Q: How does a binder grip a surface that is partly greasy, partly polar and partly acidic? This site, on the antitoxin Xre/MbcA/ParS-like toxin-binding domain-containing protein from Rhodanobacteraceae, mixes leucines with histidine, glutamine and aspartates on helices, beside a loop bearing methionine and prolines.

The target sequence is: MRQAVRSSKASDSLRNVSEELRGLDRVRDAAVQRAFSVLEEQHAAIAHLVIQSIGDRQRAARWMCMHQRAFGGRSAYDLLAEGDVDTVCDRLTANMPVPTIASQRDAAY

The starting nanobody is: QLQLVESGGGLVQAGGSMRLSCAASRNINDFLVGWHRQAPGKQRELVAKIFISLSRLADSVKGRFTISRDNTKNTVYLQMNSLKVEDTAVYYCAAYDVKLRTTYWGQGTQVTVSS

Predicted starting complex, target first:
Amino acid sequence: MRQAVRSSKASDSLRNVSEELRGLDRVRDAAVQRAFSVLEEQHAAIAHLVIQSIGDRQRAARWMCMHQRAFGGRSAYDLLAEGDVDTVCDRLTANMPVPTIASQRDAAY
Amino acid sequence: QLQLVESGGGLVQAGGSMRLSCAASRNINDFLVGWHRQAPGKQRELVAKIFISLSRLADSVKGRFTISRDNTKNTVYLQMNSLKVEDTAVYYCAAYDVKLRTTYWGQGTQVTVSS
């Protein structure tokens, strides 16, 4: 009965918490997209690489803001702000395959 | 199908300069293009890579080599200055389609640096 679908005082309080957090998420999402627009304007080649590597613009914009272990817990924007373009680009191009004898042998079988 | 043809290799004295070219059979503007080299008895190693205006050189060649591109000719260049005997290798061009994750290789061009 209490957990069916009826509203309760605790449920109303959690609704207010949920609404506040969603509001903050919307503000953050807008900032994430604005930041990527700045990247496209000031570092078009990097923005293009991120989109191509990640798959689409929206996910690329979020990827740029993620704190990553490969960056010592910092974001890609933190590295770019320090002038470290190379580490960001190396992260995105780490999947560039280099043929090996083992790789070619597997393809042959 | 993308074909890559390397050219410009040959024999050069230590301290000299040489320019390698990698001509692509079609537009490679959105490709990550790299120069790799393989010395006798060694593993193939990345020398330089370029994506649009982004470029990176291996530490062993920084300050001596430069990578550049001419999109109107579908060609990527490796300018090699202050050459050393240890730069002797077969140099390979590779083009990586970042979106399709497919790599194309050229047949290589020999660079020999004599002292």

A: It has to cover the nonpolar groups while finding partners for the polar ones it buries. Every structure and binding effect here is computed, not measured. Numbering runs sequentially along each chain, without an antibody scheme.

Q: What does R to G at position 56, in the binder's CDR2, do?

A: That candidate is predicted to bind worse than the start. R56 lies against target D86 and forms salt bridges with it and target D90. Glycine yields no reliable pose, plausibly because those acids lose a positive partner.

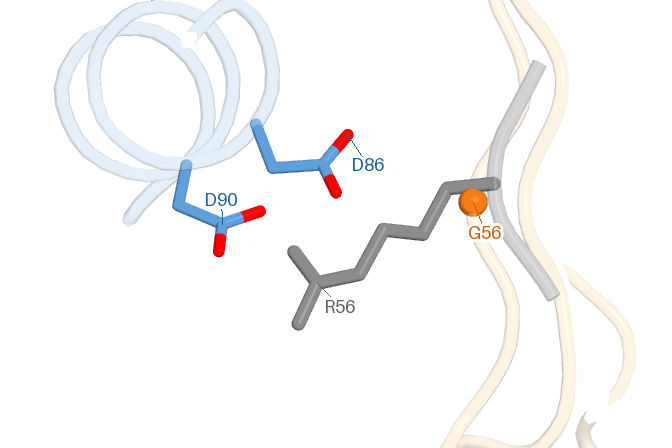
R to G at position 56 beside target D86 and D90, with the old side chain gray, the new orange and target residues blue. Here and below, any dashes link polar atoms that lie close in one sampled model; the text counts only contacts that most of the models share.

Q: And R to V at position 101, in CDR3?

A: It is a poorer predicted binder than the start. R101 donates a hydrogen bond to the backbone of target S53, which valine's short, nonpolar side chain cannot do. That may be the cause, though the new complex is too uncertain to inspect.

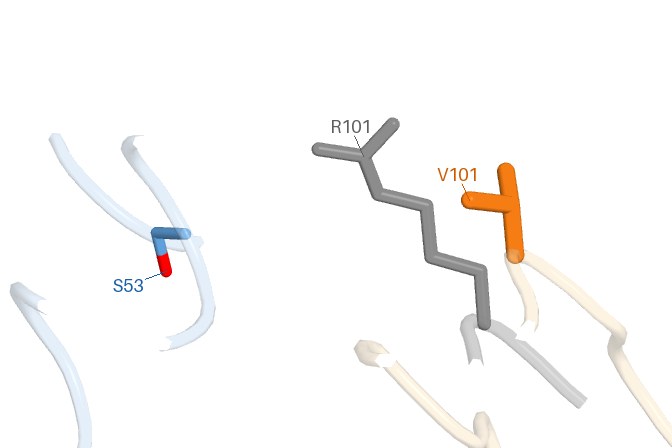
R to V at position 101, with target S53.

Q: What about Y to F at position 96, also in CDR3?

A: Predicted binding is about the same, so tyrosine stays. Y96 rests on target M96 and P97, while phenylalanine keeps the M96 contact. The hydroxyl seems to add little against this nonpolar stretch of loop.

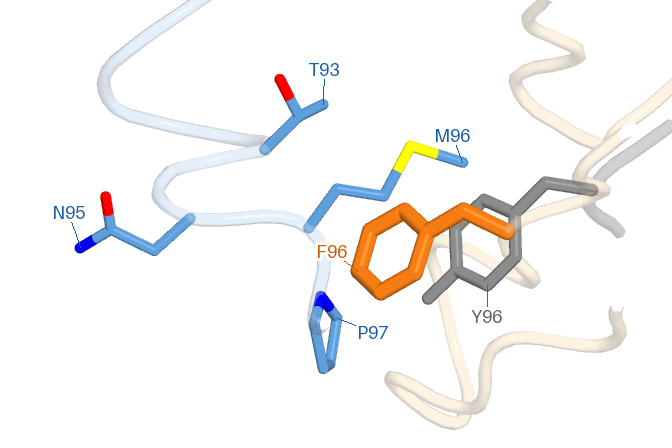
Y to F at position 96, with target T93, N95, M96 and P97.

Q: How does I to V at position 52, in CDR2, fare?

A: It is predicted to bind much like the start. Binder I52 touches target A45 and H48. Valine, one carbon smaller, retains only A45, which suggests that nonpolar contact with the histidine is worth little.

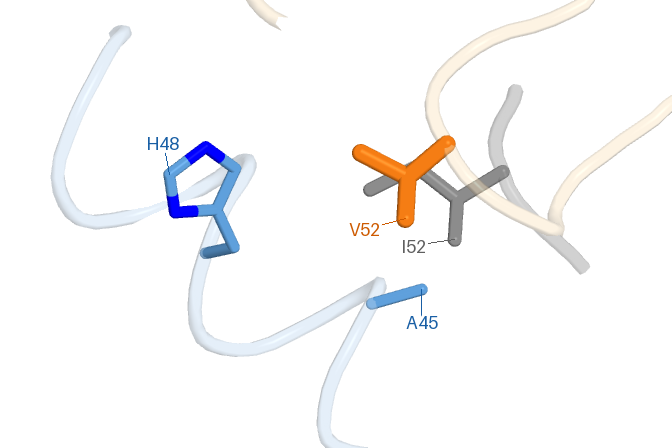
I to V at position 52, with target A45 and H48.

Q: And I to L at position 52?

A: Again predicted binding hardly changes, and the start remains the best design so far. Leucine keeps both target A45 and H48, and binder T103 picks up target P97. The position appears indifferent to the shape of these aliphatic side chains.

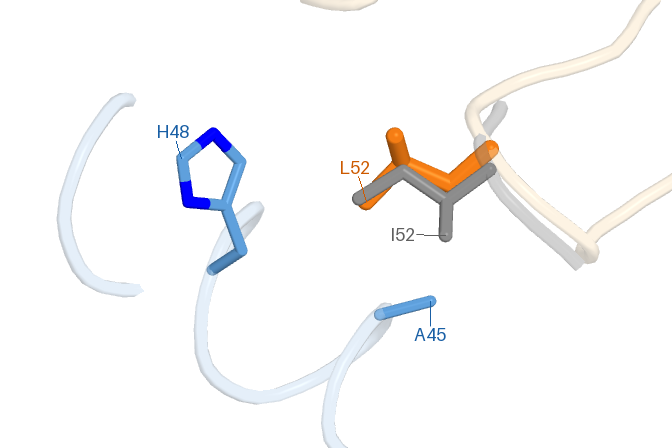
I to L at position 52, with target A45 and H48.

Q: What happens with K to G at position 99, in CDR3?

A: The mutation is predicted to be roughly neutral and is not kept. Lysine only grazes target Q52, as does glycine, so the long, charged side chain probably does little at the interface.

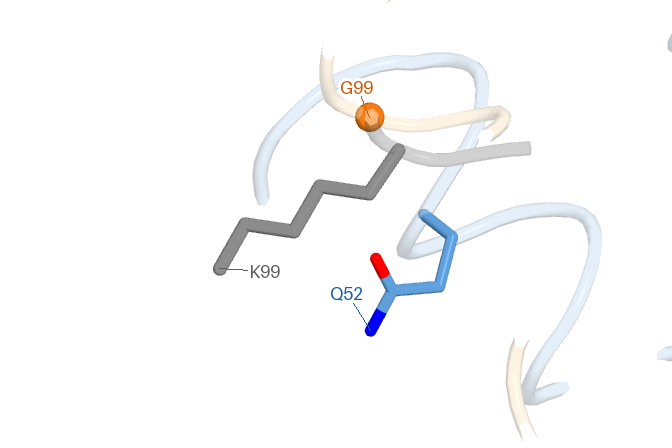
K to G at position 99, with target Q52.

Q: What about L to W at position 54, in CDR2?

A: This candidate is predicted to bind better and becomes the best design so far. L54 sits on target A45 and I46. In a shifted pose, tryptophan instead lies against target L49, C89 and D90 and hydrogen bonds to D86. Binder I52 gains target Q52, while binder V98 loses target L49. The indole likely suits this mixed patch because it offers both a broad nonpolar face and an NH donor.

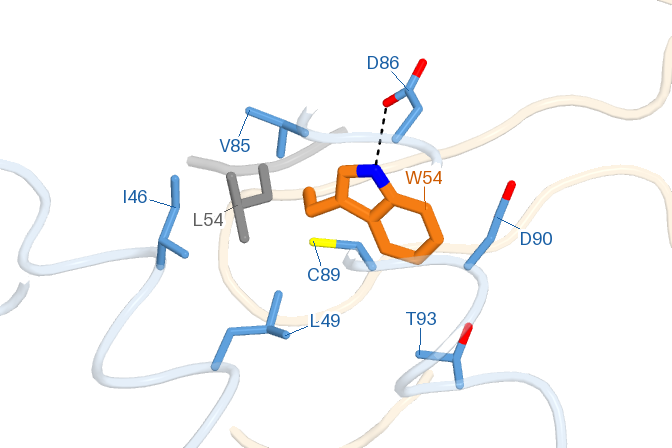
L to W at position 54, with target I46, L49, D86, C89 and D90.

Q: With W54 carried forward, what does R to Y at position 56 do?

A: It is predicted to impair binding severely. Here R56 leans on target D86 and forms a salt bridge with D90, whereas the tyrosine candidate cannot be placed with confidence. Since both tiny glycine and bulky tyrosine fall short, the positive charge is probably what matters.

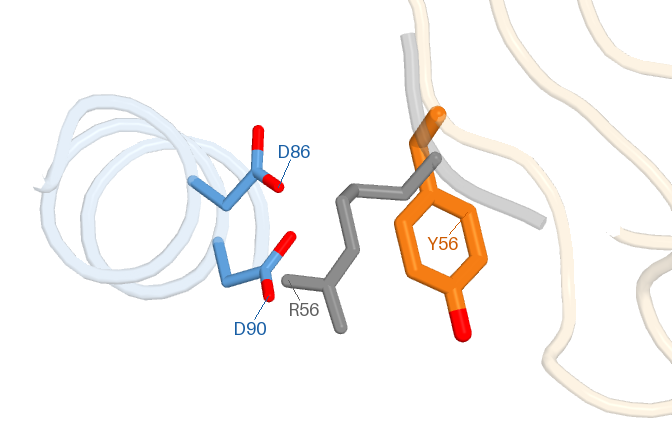
R to Y at position 56, with target D86 and D90.

Q: And F to L at position 51, in CDR2?

A: It is a poorer predicted binder than the best design so far. F51 contacts target L49 and M96 in this pose. Leucine is also hydrophobic but gives no dependable pose, hinting that the ring's size or flatness is needed.

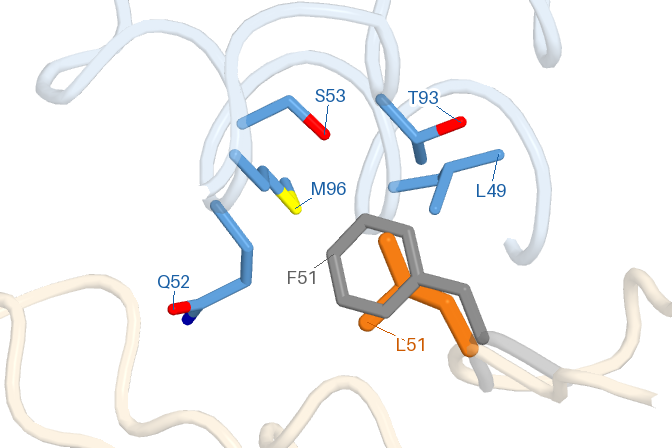
F to L at position 51, with target L49, Q52, S53, T93 and M96.

Q: How about W to K at position 54?

A: That is predicted to bind far worse, so W54 stays. Tryptophan covers target L49, C89 and D90 and bonds to D86, while lysine leaves the arrangement unresolved. A positive charge might seem apt near two aspartates, but apparently it cannot replace the indole's broad surface.

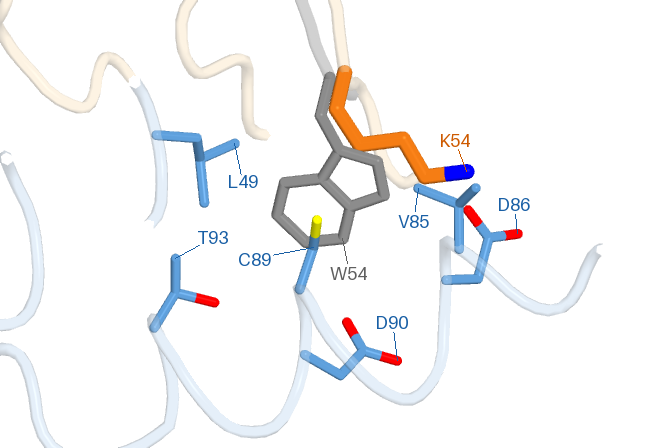
W to K at position 54, laid onto the earlier design's pose, with target L49, D86, C89 and D90.

Q: What does I to D at position 52 do?

A: It is predicted to improve binding, and D52 joins W54 in the best design so far. Isoleucine by now touches target H48, L49 and Q52. Aspartate, with another shift in pose, sits against target A45 and hydrogen bonds to H48. Binder F51 also gains target H48, and binder V98 gains target Q52. The histidine seems to prefer a polar partner here, though the repositioning may contribute.

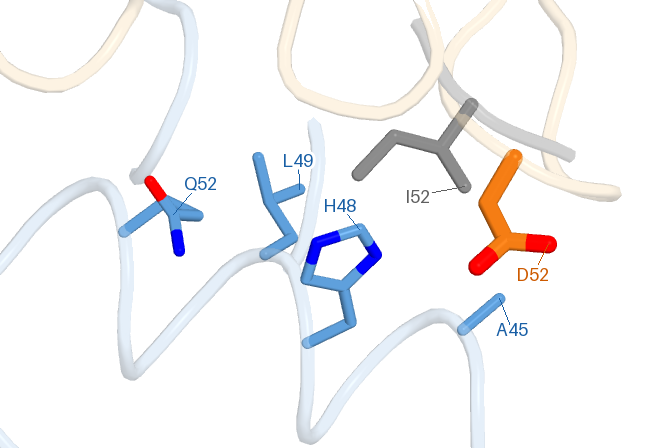
I to D at position 52, with target A45, H48, L49 and Q52.

Q: From there, what about D to Y at position 52?

A: The candidate is predicted to bind worse. Tyrosine touches target H48 but gives up the hydrogen bond and the A45 contact. The pose moves, and H48 also loses its bond to binder D30 and its contact with binder F51. The large ring may be disturbing that whole cluster.

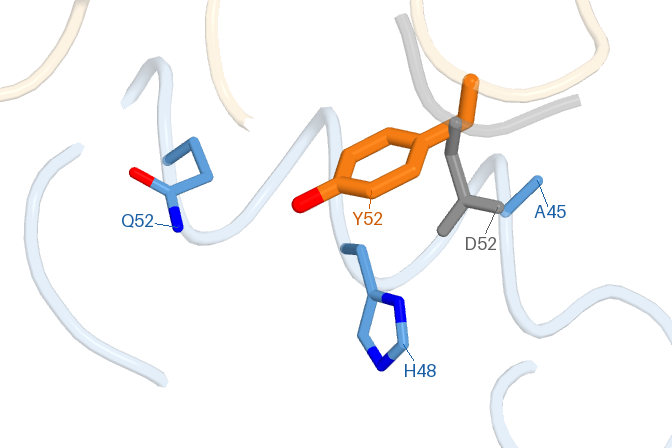
D to Y at position 52, with target A45, H48 and Q52.

Q: And D to T at position 52?

A: This too is a poorer predicted binder, so D52 remains. Threonine only brushes target A45 and H48, without aspartate's hydrogen bond. Being small and polar seems insufficient, and the carboxylate's reach or charge probably counts.

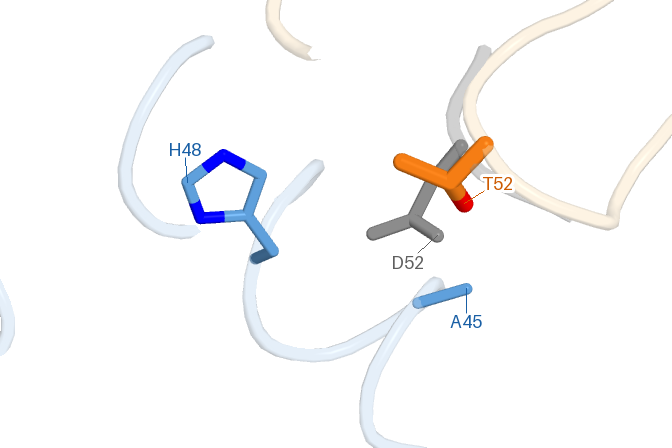
D to T at position 52, with target A45 and H48.

Q: What happens with D to S at position 30, in CDR1?

A: The mutation is predicted to impair binding. D30 hydrogen bonds to target H48, which the shorter serine scarcely reaches. Binder D52 loses its own bond to H48 as well, suggesting that the two aspartates hold the histidine together.

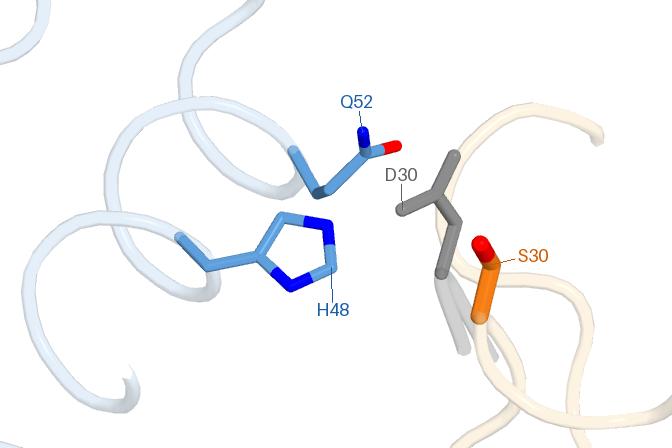
D to S at position 30, with target H48 and Q52.

Q: How does F to L at position 51 fare now that D52 is present?

A: It is predicted to bind far worse than the best design so far. F51 now lies over target H48 and L49, and with leucine no trustworthy pose emerges. A loss in both backgrounds strengthens the inference that this spot needs the ring.

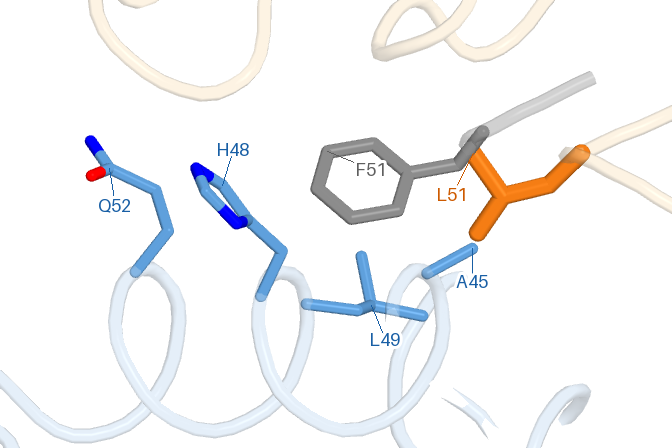
F to L at position 51, with target A45, H48, L49 and Q52.

Q: What about L to Q at position 32, in CDR1?

A: It makes a poorer predicted binder. L32 rests on target T93 and M96. Glutamine, in an altered pose, touches target L49 and T93 and hydrogen bonds to Q52. New bonds also link the backbone of binder D30 to target Q52, and binder K49 to the backbone of target T93. However, binder D52 loses its bond to target H48, and binder V98 leaves target S53 and M96. The added hydrogen bonds apparently fail to repay those losses.

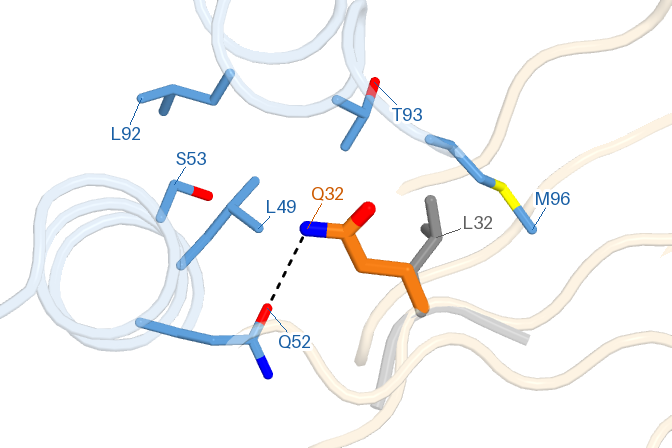
L to Q at position 32, with target L49, Q52, T93 and M96.

Q: And V to Y at position 98, in CDR3?

A: This candidate is predicted to bind better, and the mutation is kept. Binder V98 contacts target L49, Q52, S53 and M96. Tyrosine retains all but M96 and adds a hydrogen bond to the backbone of target L92. Binder K49 trades its salt bridge with target D90 for contact with T93, binder F51 gains target Q52, and binder Y96 loses target M96. The likely benefit is a ring that preserves packing while carrying a hydroxyl out to the backbone.

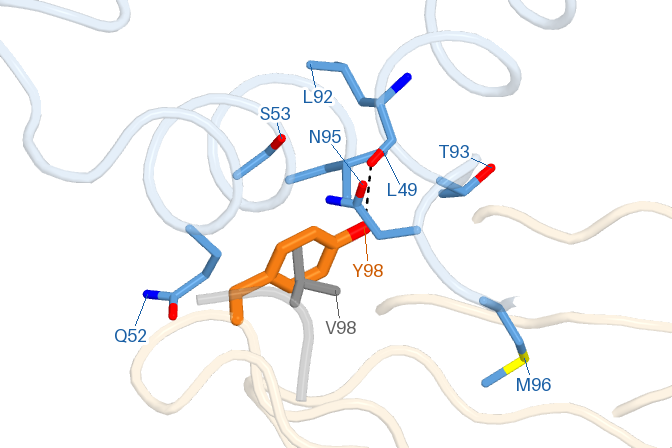
V to Y at position 98, with target L49, Q52, S53, L92 and M96.

Q: Which design stands highest, then?

A: The one combining L to W at position 54, I to D at position 52 and V to Y at position 98. It is predicted to bind far better than the start, with moderate confidence in its modelled interface.

Its sequence is: QLQLVESGGGLVQAGGSMRLSCAASRNINDFLVGWHRQAPGKQRELVAKIFDSWSRLADSVKGRFTISRDNTKNTVYLQMNSLKVEDTAVYYCAAYDYKLRTTYWGQGTQVTVSS

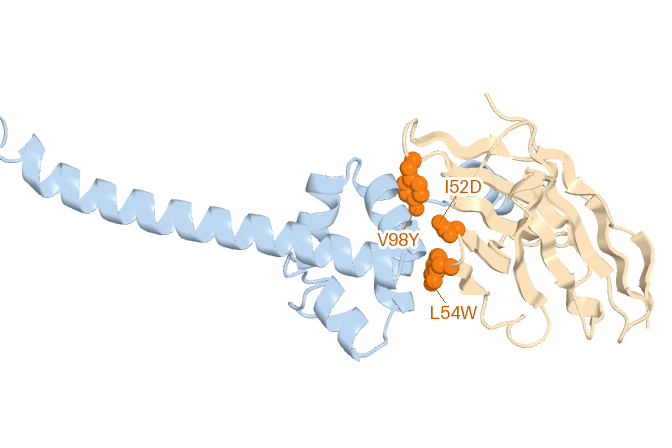
The whole final complex, with the target pale blue, the binder pale orange and side chains that differ from the start as orange spheres.

Q: What does this target want from a binder?

A: The predictions favor aromatic packing on the helices, flanked by matched polar partners. On the binder, that means F51 over target H48, L49 and Q52, W54 against target C89 and T93 with a hydrogen bond to D86, and Y98 reaching the backbone of target L92. They favor aspartates at binder positions 30 and 52 around target H48, arginine at 56 facing target D86 and D90, and nonpolar leucine at 32 against target T93 and M96. Arginine is also preferred to valine at binder position 101 in the starting design, although it is not among the final contacts.

The predictions disfavor replacing the rings at binder positions 51 and 54 with leucine and lysine, removing the charge at 30, 52 or 56, and putting glutamine at 32. Dropping the hydroxyl at 96 or the side chain at 99 makes little predicted difference in the starting design. Extra hydrogen bonds appear to help when the surrounding packing and the bonds to target H48 largely survive.